# Mutations in an antibody Fv designed against an HTH arsR-type domain-containing protein

Target, an HTH arsR-type domain-containing protein: MDLLEIFKALSNPTRLQILKGLKDPAKNFPPQDEGDVHTVGVCVSSIQEGIGLSQSTVSGYLATLQRVGLVEVRRIGQWTYYKRNEATISALAEIIGKDL

Starting Fv: VH: QVQLVQSGAEVKKPGASVKVSCKASGYTFTFYLIHWVRQAPGQGLEWMGRIGREEDQAKYAPRLQDRVTMTRDTSTSTVYMELSSLRSEDTAVYYCARQEELTFDYWGQGTTVTVSS VL: DVVMTQSPLSLPVTLGQPASISCKSSQSLLLSNGDSNLNWFQQRPGQSPRRLIYEASNRDSGVPDRFSGSGSGTDFTLKISRVEAEDVGVYYCMQYYYSRATFGQGTRLEIK

Binder residues carry the prefix VH or VL, and unprefixed residues belong to the target. Numbering is sequential along each chain and follows no antibody scheme.

The site has three parts. CDR-H1 meets the helix bearing P13, T14 and Q17. CDR-H2 covers E49 to S54, where another helix ends in a loop. CDR-H3 and VL face the helix end and loop spanning D24 to H38.

Each mutant is built on and compared with the template, the best design up to that point. All structures are computed, and the effects on binding are estimates that no experiment has checked.

## VH L33I

Predicted affinity is lower with VH L33I in CDR-H1. Leucine grazes G50 and I51, whereas isoleucine grazes only I51. VH R53 also loses its backbone hydrogen bond with G52 and its packing against G52 and L53, suggesting that this side chain helps position CDR-H2.

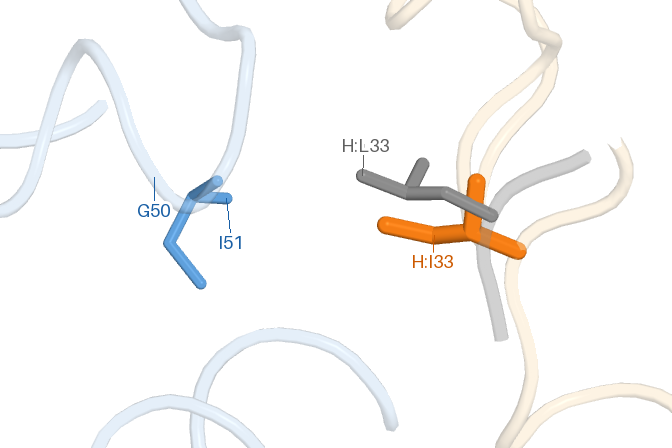
VH L33I beside G50 and I51, with the old side chain gray, the new one orange and target residues blue. In every panel, a dashed line is a polar contact in that particular model; some don't hold up in repeat predictions, and the text doesn't count them.

## VH G52S and VL S32Q

The calculation strongly disfavors VH G52S with VL S32Q. In the template, the CDR-H2 glycine lightly touches target G52 and the CDR-L1 serine hydrogen-bonds to H38. The mutant has no reliable bound model, so contacts cannot show which mutation is responsible.

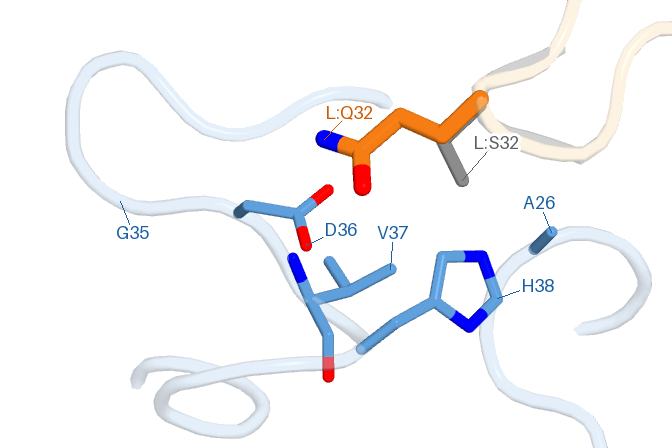
VL S32Q, overlaid on the template's pose, near A26 and G35 to H38.

## VH L33N and VH Q57N

Together, VH L33N and VH Q57N are predicted to be very harmful. One puts a polar amide where leucine skims G50 and I51; the other shortens a CDR-H2 side chain resting on L53 and S54. The modeled complex is too uncertain to assign new contacts.

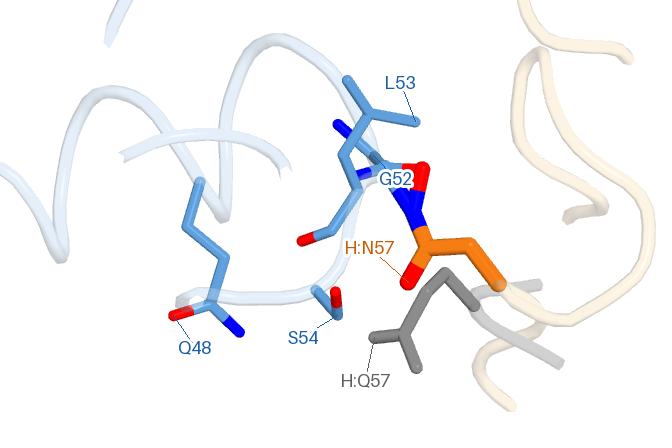
VH Q57N with Q48, G52, L53 and S54.

## VL D35T and VL Y97F

VL D35T with VL Y97F gives much lower predicted affinity. The CDR-L1 aspartate only brushes K27, while the CDR-L3 tyrosine lies against P31. Phenylalanine keeps the ring without its hydroxyl, but the mutant cannot be placed with confidence and the cause remains open.

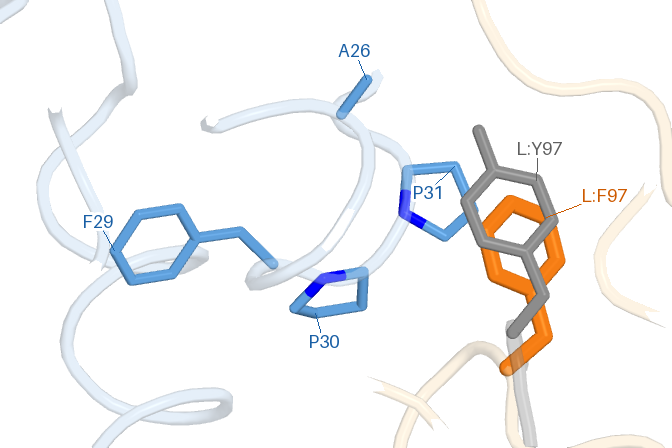
VL Y97F, overlaid on the template's pose, near A26, F29, P30 and P31.

## VH F31I and VL L31N

Predicted affinity is higher with VH F31I and VL L31N, and both enter the template. In CDR-H1, phenylalanine covers P13, L16 and Q17, while the smaller isoleucine keeps only Q17. In CDR-L1, asparagine settles against A26, which leucine hardly reaches.

Hydrogen bonds form between VH E54 and S54 and between the VL S32 backbone and H38. VL E55 stops packing on K27, and VH E101 no longer sits near the like-charged D24. Better polar complementarity may explain the gain, though neither mutation can be credited alone.

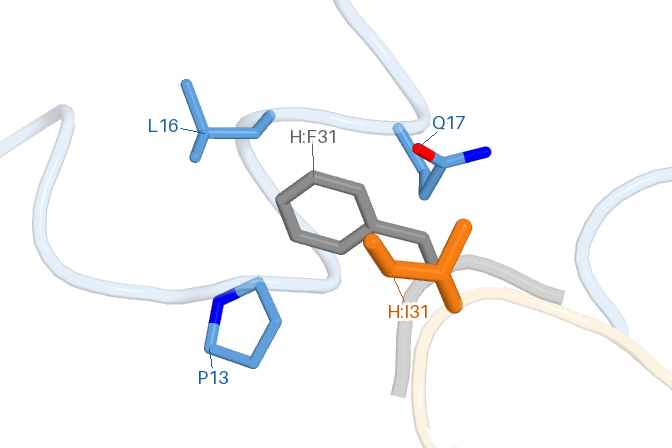
VH F31I with P13, L16 and Q17.

## VH T103S

VH T103S is predicted to be harmless but brings no gain, so the template stands. Neither residue makes lasting contact with the target, which may be why removing a methyl group at this CDR-H3 position matters little.

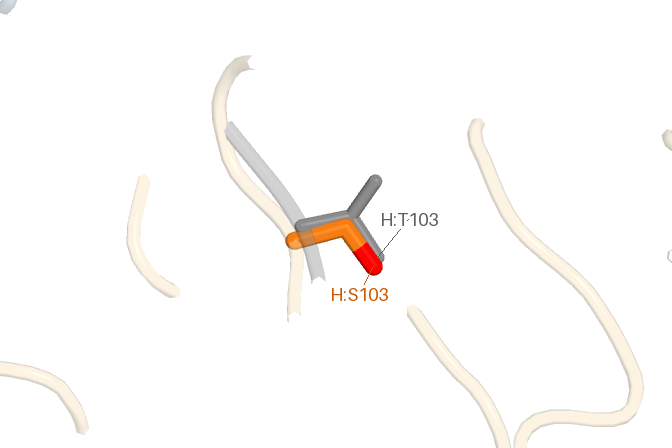
VH T103S, with no target residue close enough to draw.

## VL N33K

VL N33K in CDR-L1 is strongly disfavored by the calculation. Asparagine hydrogen-bonds to D24 and H38 and rests on A26. Lysine forms a salt bridge with D24 and lies against A26 and H38, but those hydrogen bonds disappear, as does the one from the VL S32 backbone to H38. A charge pair apparently cannot replace the network around the short amide.

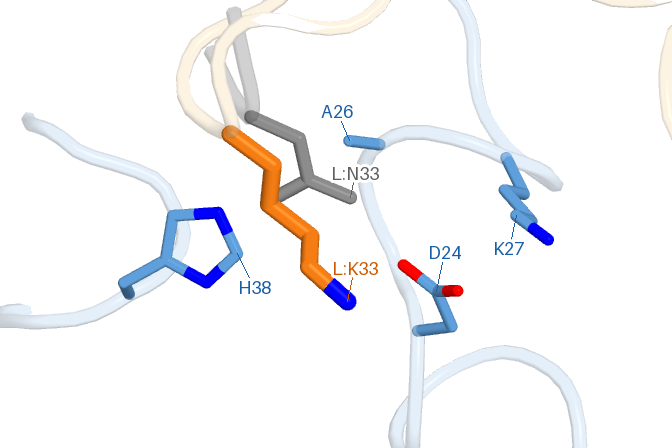
VL N33K with D24, A26, K27 and H38.

## VH Q57Y and VL E55S

Predicted affinity is about unchanged with VH Q57Y and VL E55S, and neither is kept. Tyrosine preserves the packing on L53 and S54 and adds a hydrogen bond to S54, but VH E54 loses its bonds to S54 and T57. In CDR-L2, serine gives up the salt bridge with K27. Gains and losses may cancel, or these contacts may contribute little.

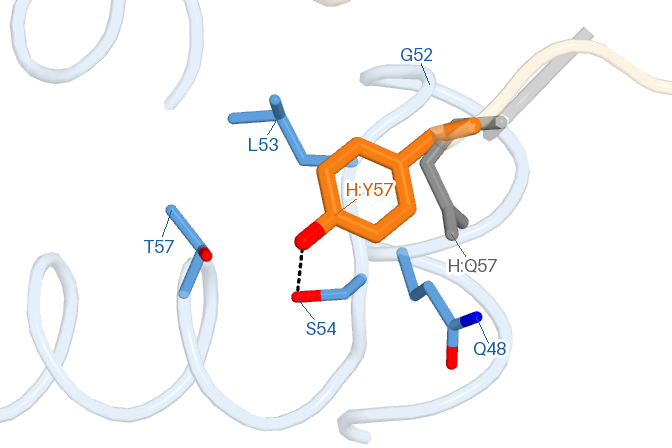
VH Q57Y with Q48, G52, L53, S54 and T57.

## VH K59N and VL E55W

The pair VH K59N and VL E55W is predicted to be harmful. The CDR-H2 lysine packs against E49 and pairs with its charge, whereas asparagine scarcely reaches it. Tryptophan trades the K27 salt bridge for packing. Since the preceding mutant tolerates losing that bridge, the E49 contact is the likelier cost.

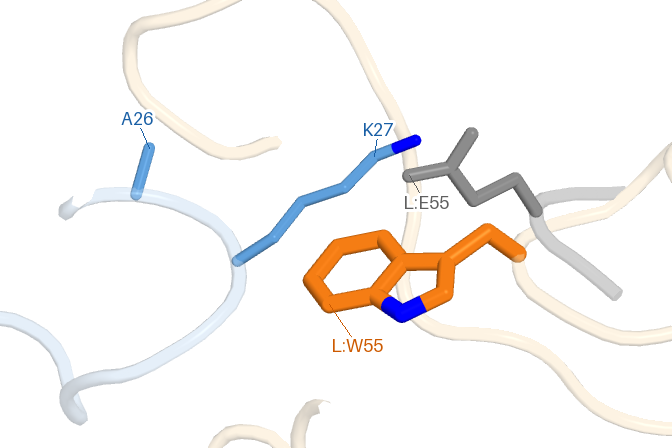
VL E55W beside A26 and K27.

## VH R53Q

The calculation favors VH R53Q in CDR-H2, which joins the template. Glutamine retains arginine's hydrogen bonds to the I51 and G52 backbones and its packing on I51 and L53. It gives up packing on G52 but adds hydrogen bonds to T14 and Q17.

Nearby, VH I31 gains contact with P13 and a backbone hydrogen bond to Q17, and VH L33 closes on I51, although VH E54 loses a bond to S54. The shorter amide, both donor and acceptor, seems well suited to bridging these two parts of the site.

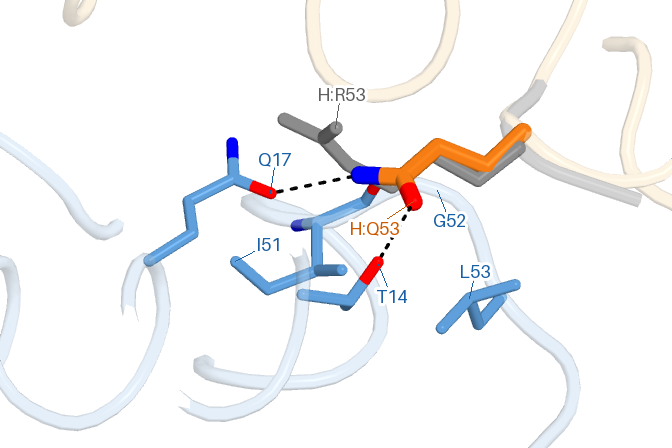
VH R53Q among T14, Q17, I51, G52 and L53.

## VL S32Q

On its own, VL S32Q is predicted to be helpful and is carried forward. Its backbone still hydrogen-bonds to H38, while the longer side chain packs against V37 and bonds to the G35 and V37 backbones. VH L102 exchanges contact with K27 for P30. This points to VH G52S as the problem in the earlier pairing, although the template has since changed.

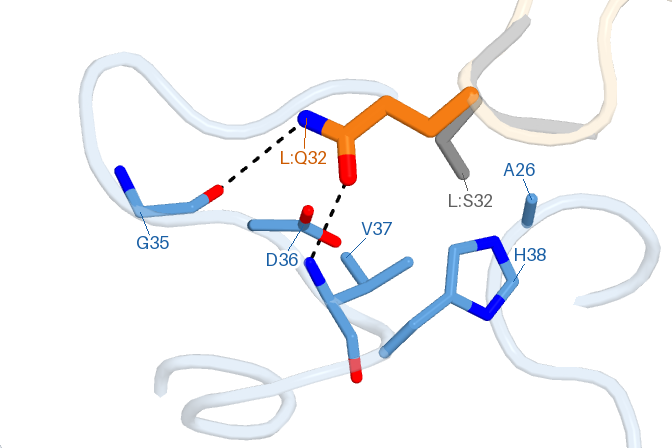
VL S32Q with A26 and G35 to H38.

## VL Q32F

Predicted affinity is far lower with VL Q32F. The ring lies against D36 and V37, but the hydrogen bonds to G35, V37 and H38 vanish, and VH L33 stops packing on I51 and G52. This target loop appears to need a polar partner for its backbone more than hydrophobic cover.

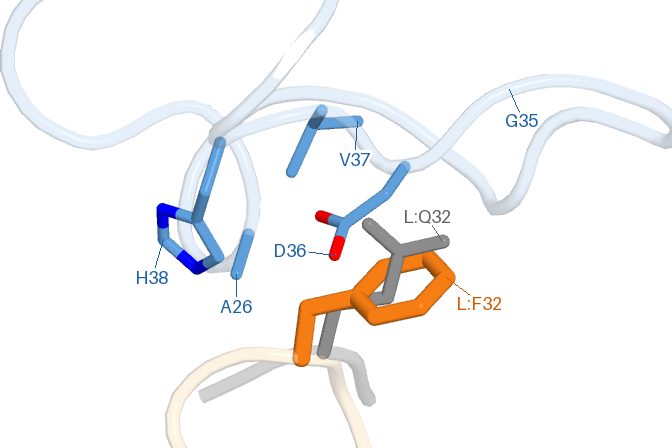
VL Q32F with A26 and G35 to H38.

## VH K59I and VL Y97R

VH K59I combined with VL Y97R is heavily disfavored by the calculation. Isoleucine makes only marginal contact with E49, which loses its salt bridges to both VH K59 and VH R50. Arginine still meets P31, but without the aromatic face that suits proline. Either mutation could account for the drop.

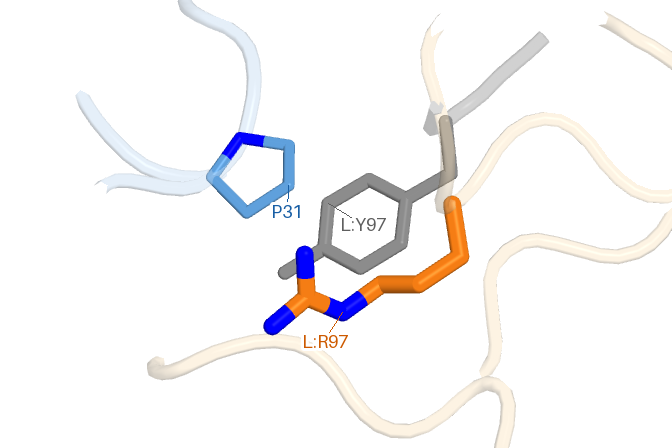
VL Y97R beside P31.

## VL N31F and VL Y97M

Introducing VL N31F and VL Y97M is predicted to be very harmful. Phenylalanine extends the contact from A26 to K27, and methionine stays on P31. However, VH L102 loses its packing on F29 and P30, as does VH Q53 on I51. The new side chains may shift the whole Fv, though their effects cannot be separated.

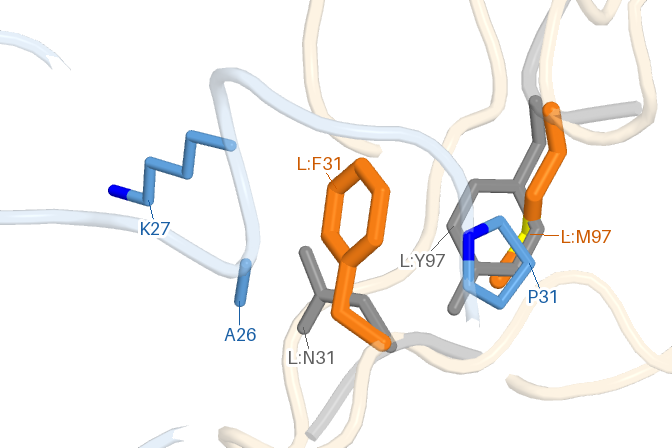
VL N31F and VL Y97M with A26, K27 and P31.

## VH L33T

VH L33T lowers predicted affinity. Leucine now packs against I51 and G52, while threonine only skims I51, and VH Q53 loses its hydrogen bonds to both residues. As with isoleucine, a β-branched side chain seems to support CDR-H2 less well.

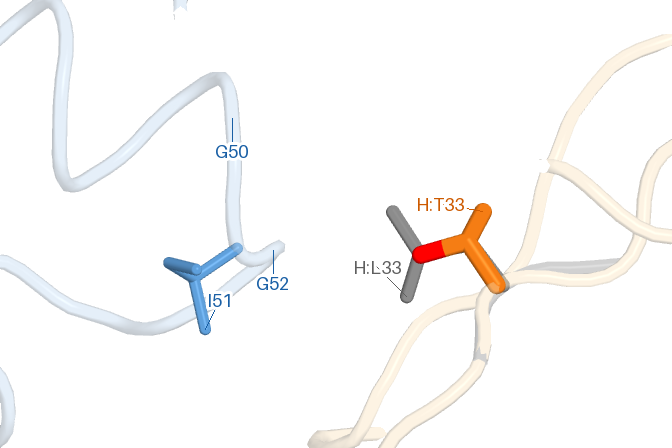
VH L33T beside G50, I51 and G52.

## VL Y96G

The calculation is essentially indifferent to VL Y96G in CDR-L3, and the template keeps tyrosine. The ring only brushes E49 and glycine makes no persistent contact, consistent with a peripheral position.

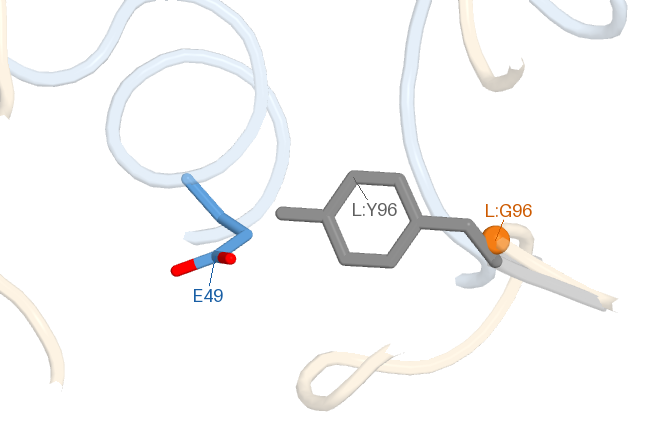
VL Y96G near E49.

## VH Q53R and VL Y96R

Predicted affinity is lower when the reversion VH Q53R accompanies VL Y96R. VL R96 gains a salt bridge with E49, but VH R53 lacks the hydrogen bonds to T14 and Q17. VH I31 and VH L33 also lose the contacts that arrived with glutamine. Given the result for VH R53Q alone, the reversion probably outweighs any benefit from the new bridge.

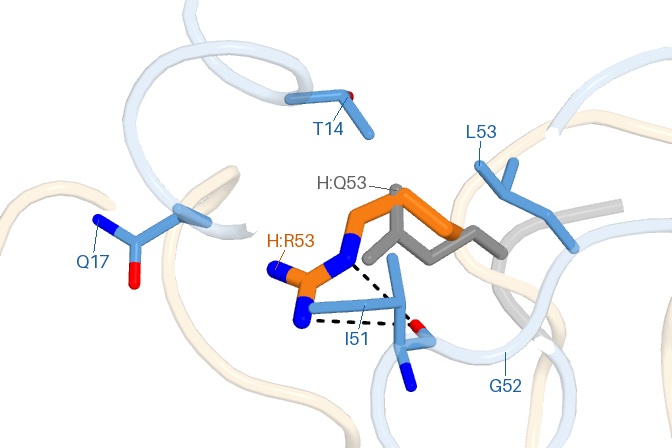
VH Q53R among T14, Q17, I51, G52 and L53.

## VL N31D

VL N31D is predicted to be highly harmful. Aspartate rests on A26 as asparagine does, so the local contact does not explain the result. Farther away, VH L33 loses its packing on I51 and G52, and VH Q53 its hydrogen bond to Q17. Repulsion from D24 or the cost of desolvating a charge is a possible cause.

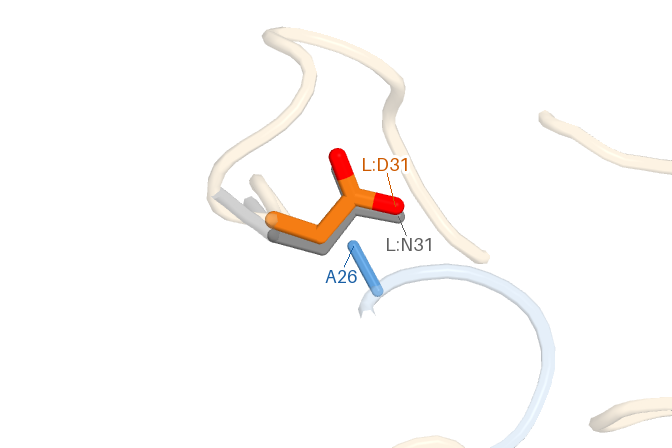
VL N31D beside A26.

## The final design

The best design carries VH F31I, VH R53Q, VL L31N and VL S32Q, and its predicted affinity is far higher than that of the starting Fv. Its interface is modeled with confidence.

Final Fv: VH: QVQLVQSGAEVKKPGASVKVSCKASGYTFTIYLIHWVRQAPGQGLEWMGRIGQEEDQAKYAPRLQDRVTMTRDTSTSTVYMELSSLRSEDTAVYYCARQEELTFDYWGQGTTVTVSS VL: DVVMTQSPLSLPVTLGQPASISCKSSQSLLNQNGDSNLNWFQQRPGQSPRRLIYEASNRDSGVPDRFSGSGSGTDFTLKISRVEAEDVGVYYCMQYYYSRATFGQGTRLEIK

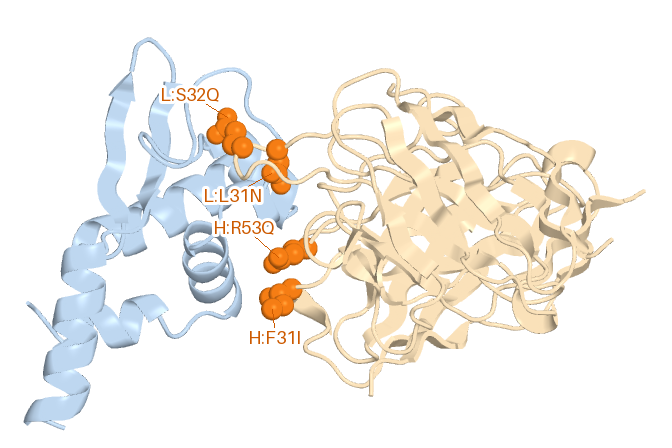
The final complex, with the target pale blue, the binder pale orange and side chains that differ from the start as orange spheres.

## What the target asks of a binder

The predictions favor neutral amides of suitable length at the main polar contacts. Glutamine at VH 53 links T14 and Q17 to the I51 backbone, glutamine at VL 32 reaches the G35 and V37 backbones, and asparagine at VL 33 bonds to D24 and H38. Asparagine also suits VL 31 against A26, and leucine suits VH 33 against I51 and G52.

Paired mutations give less direct support for isoleucine at VH 31, glycine at VH 52, tyrosine at VL 97 over P31, and lysine at VH 59, which shares E49 with VH R50. VH 103 and VL 96 tolerate smaller residues.

The calculation disfavors β-branching at VH 33, phenylalanine at VL 32, and the charged replacements tried at VH 53, VL 31 and VL 33. Added packing or a new salt bridge is not expected to pay for lost hydrogen bonds at VH 53 or in CDR-L1.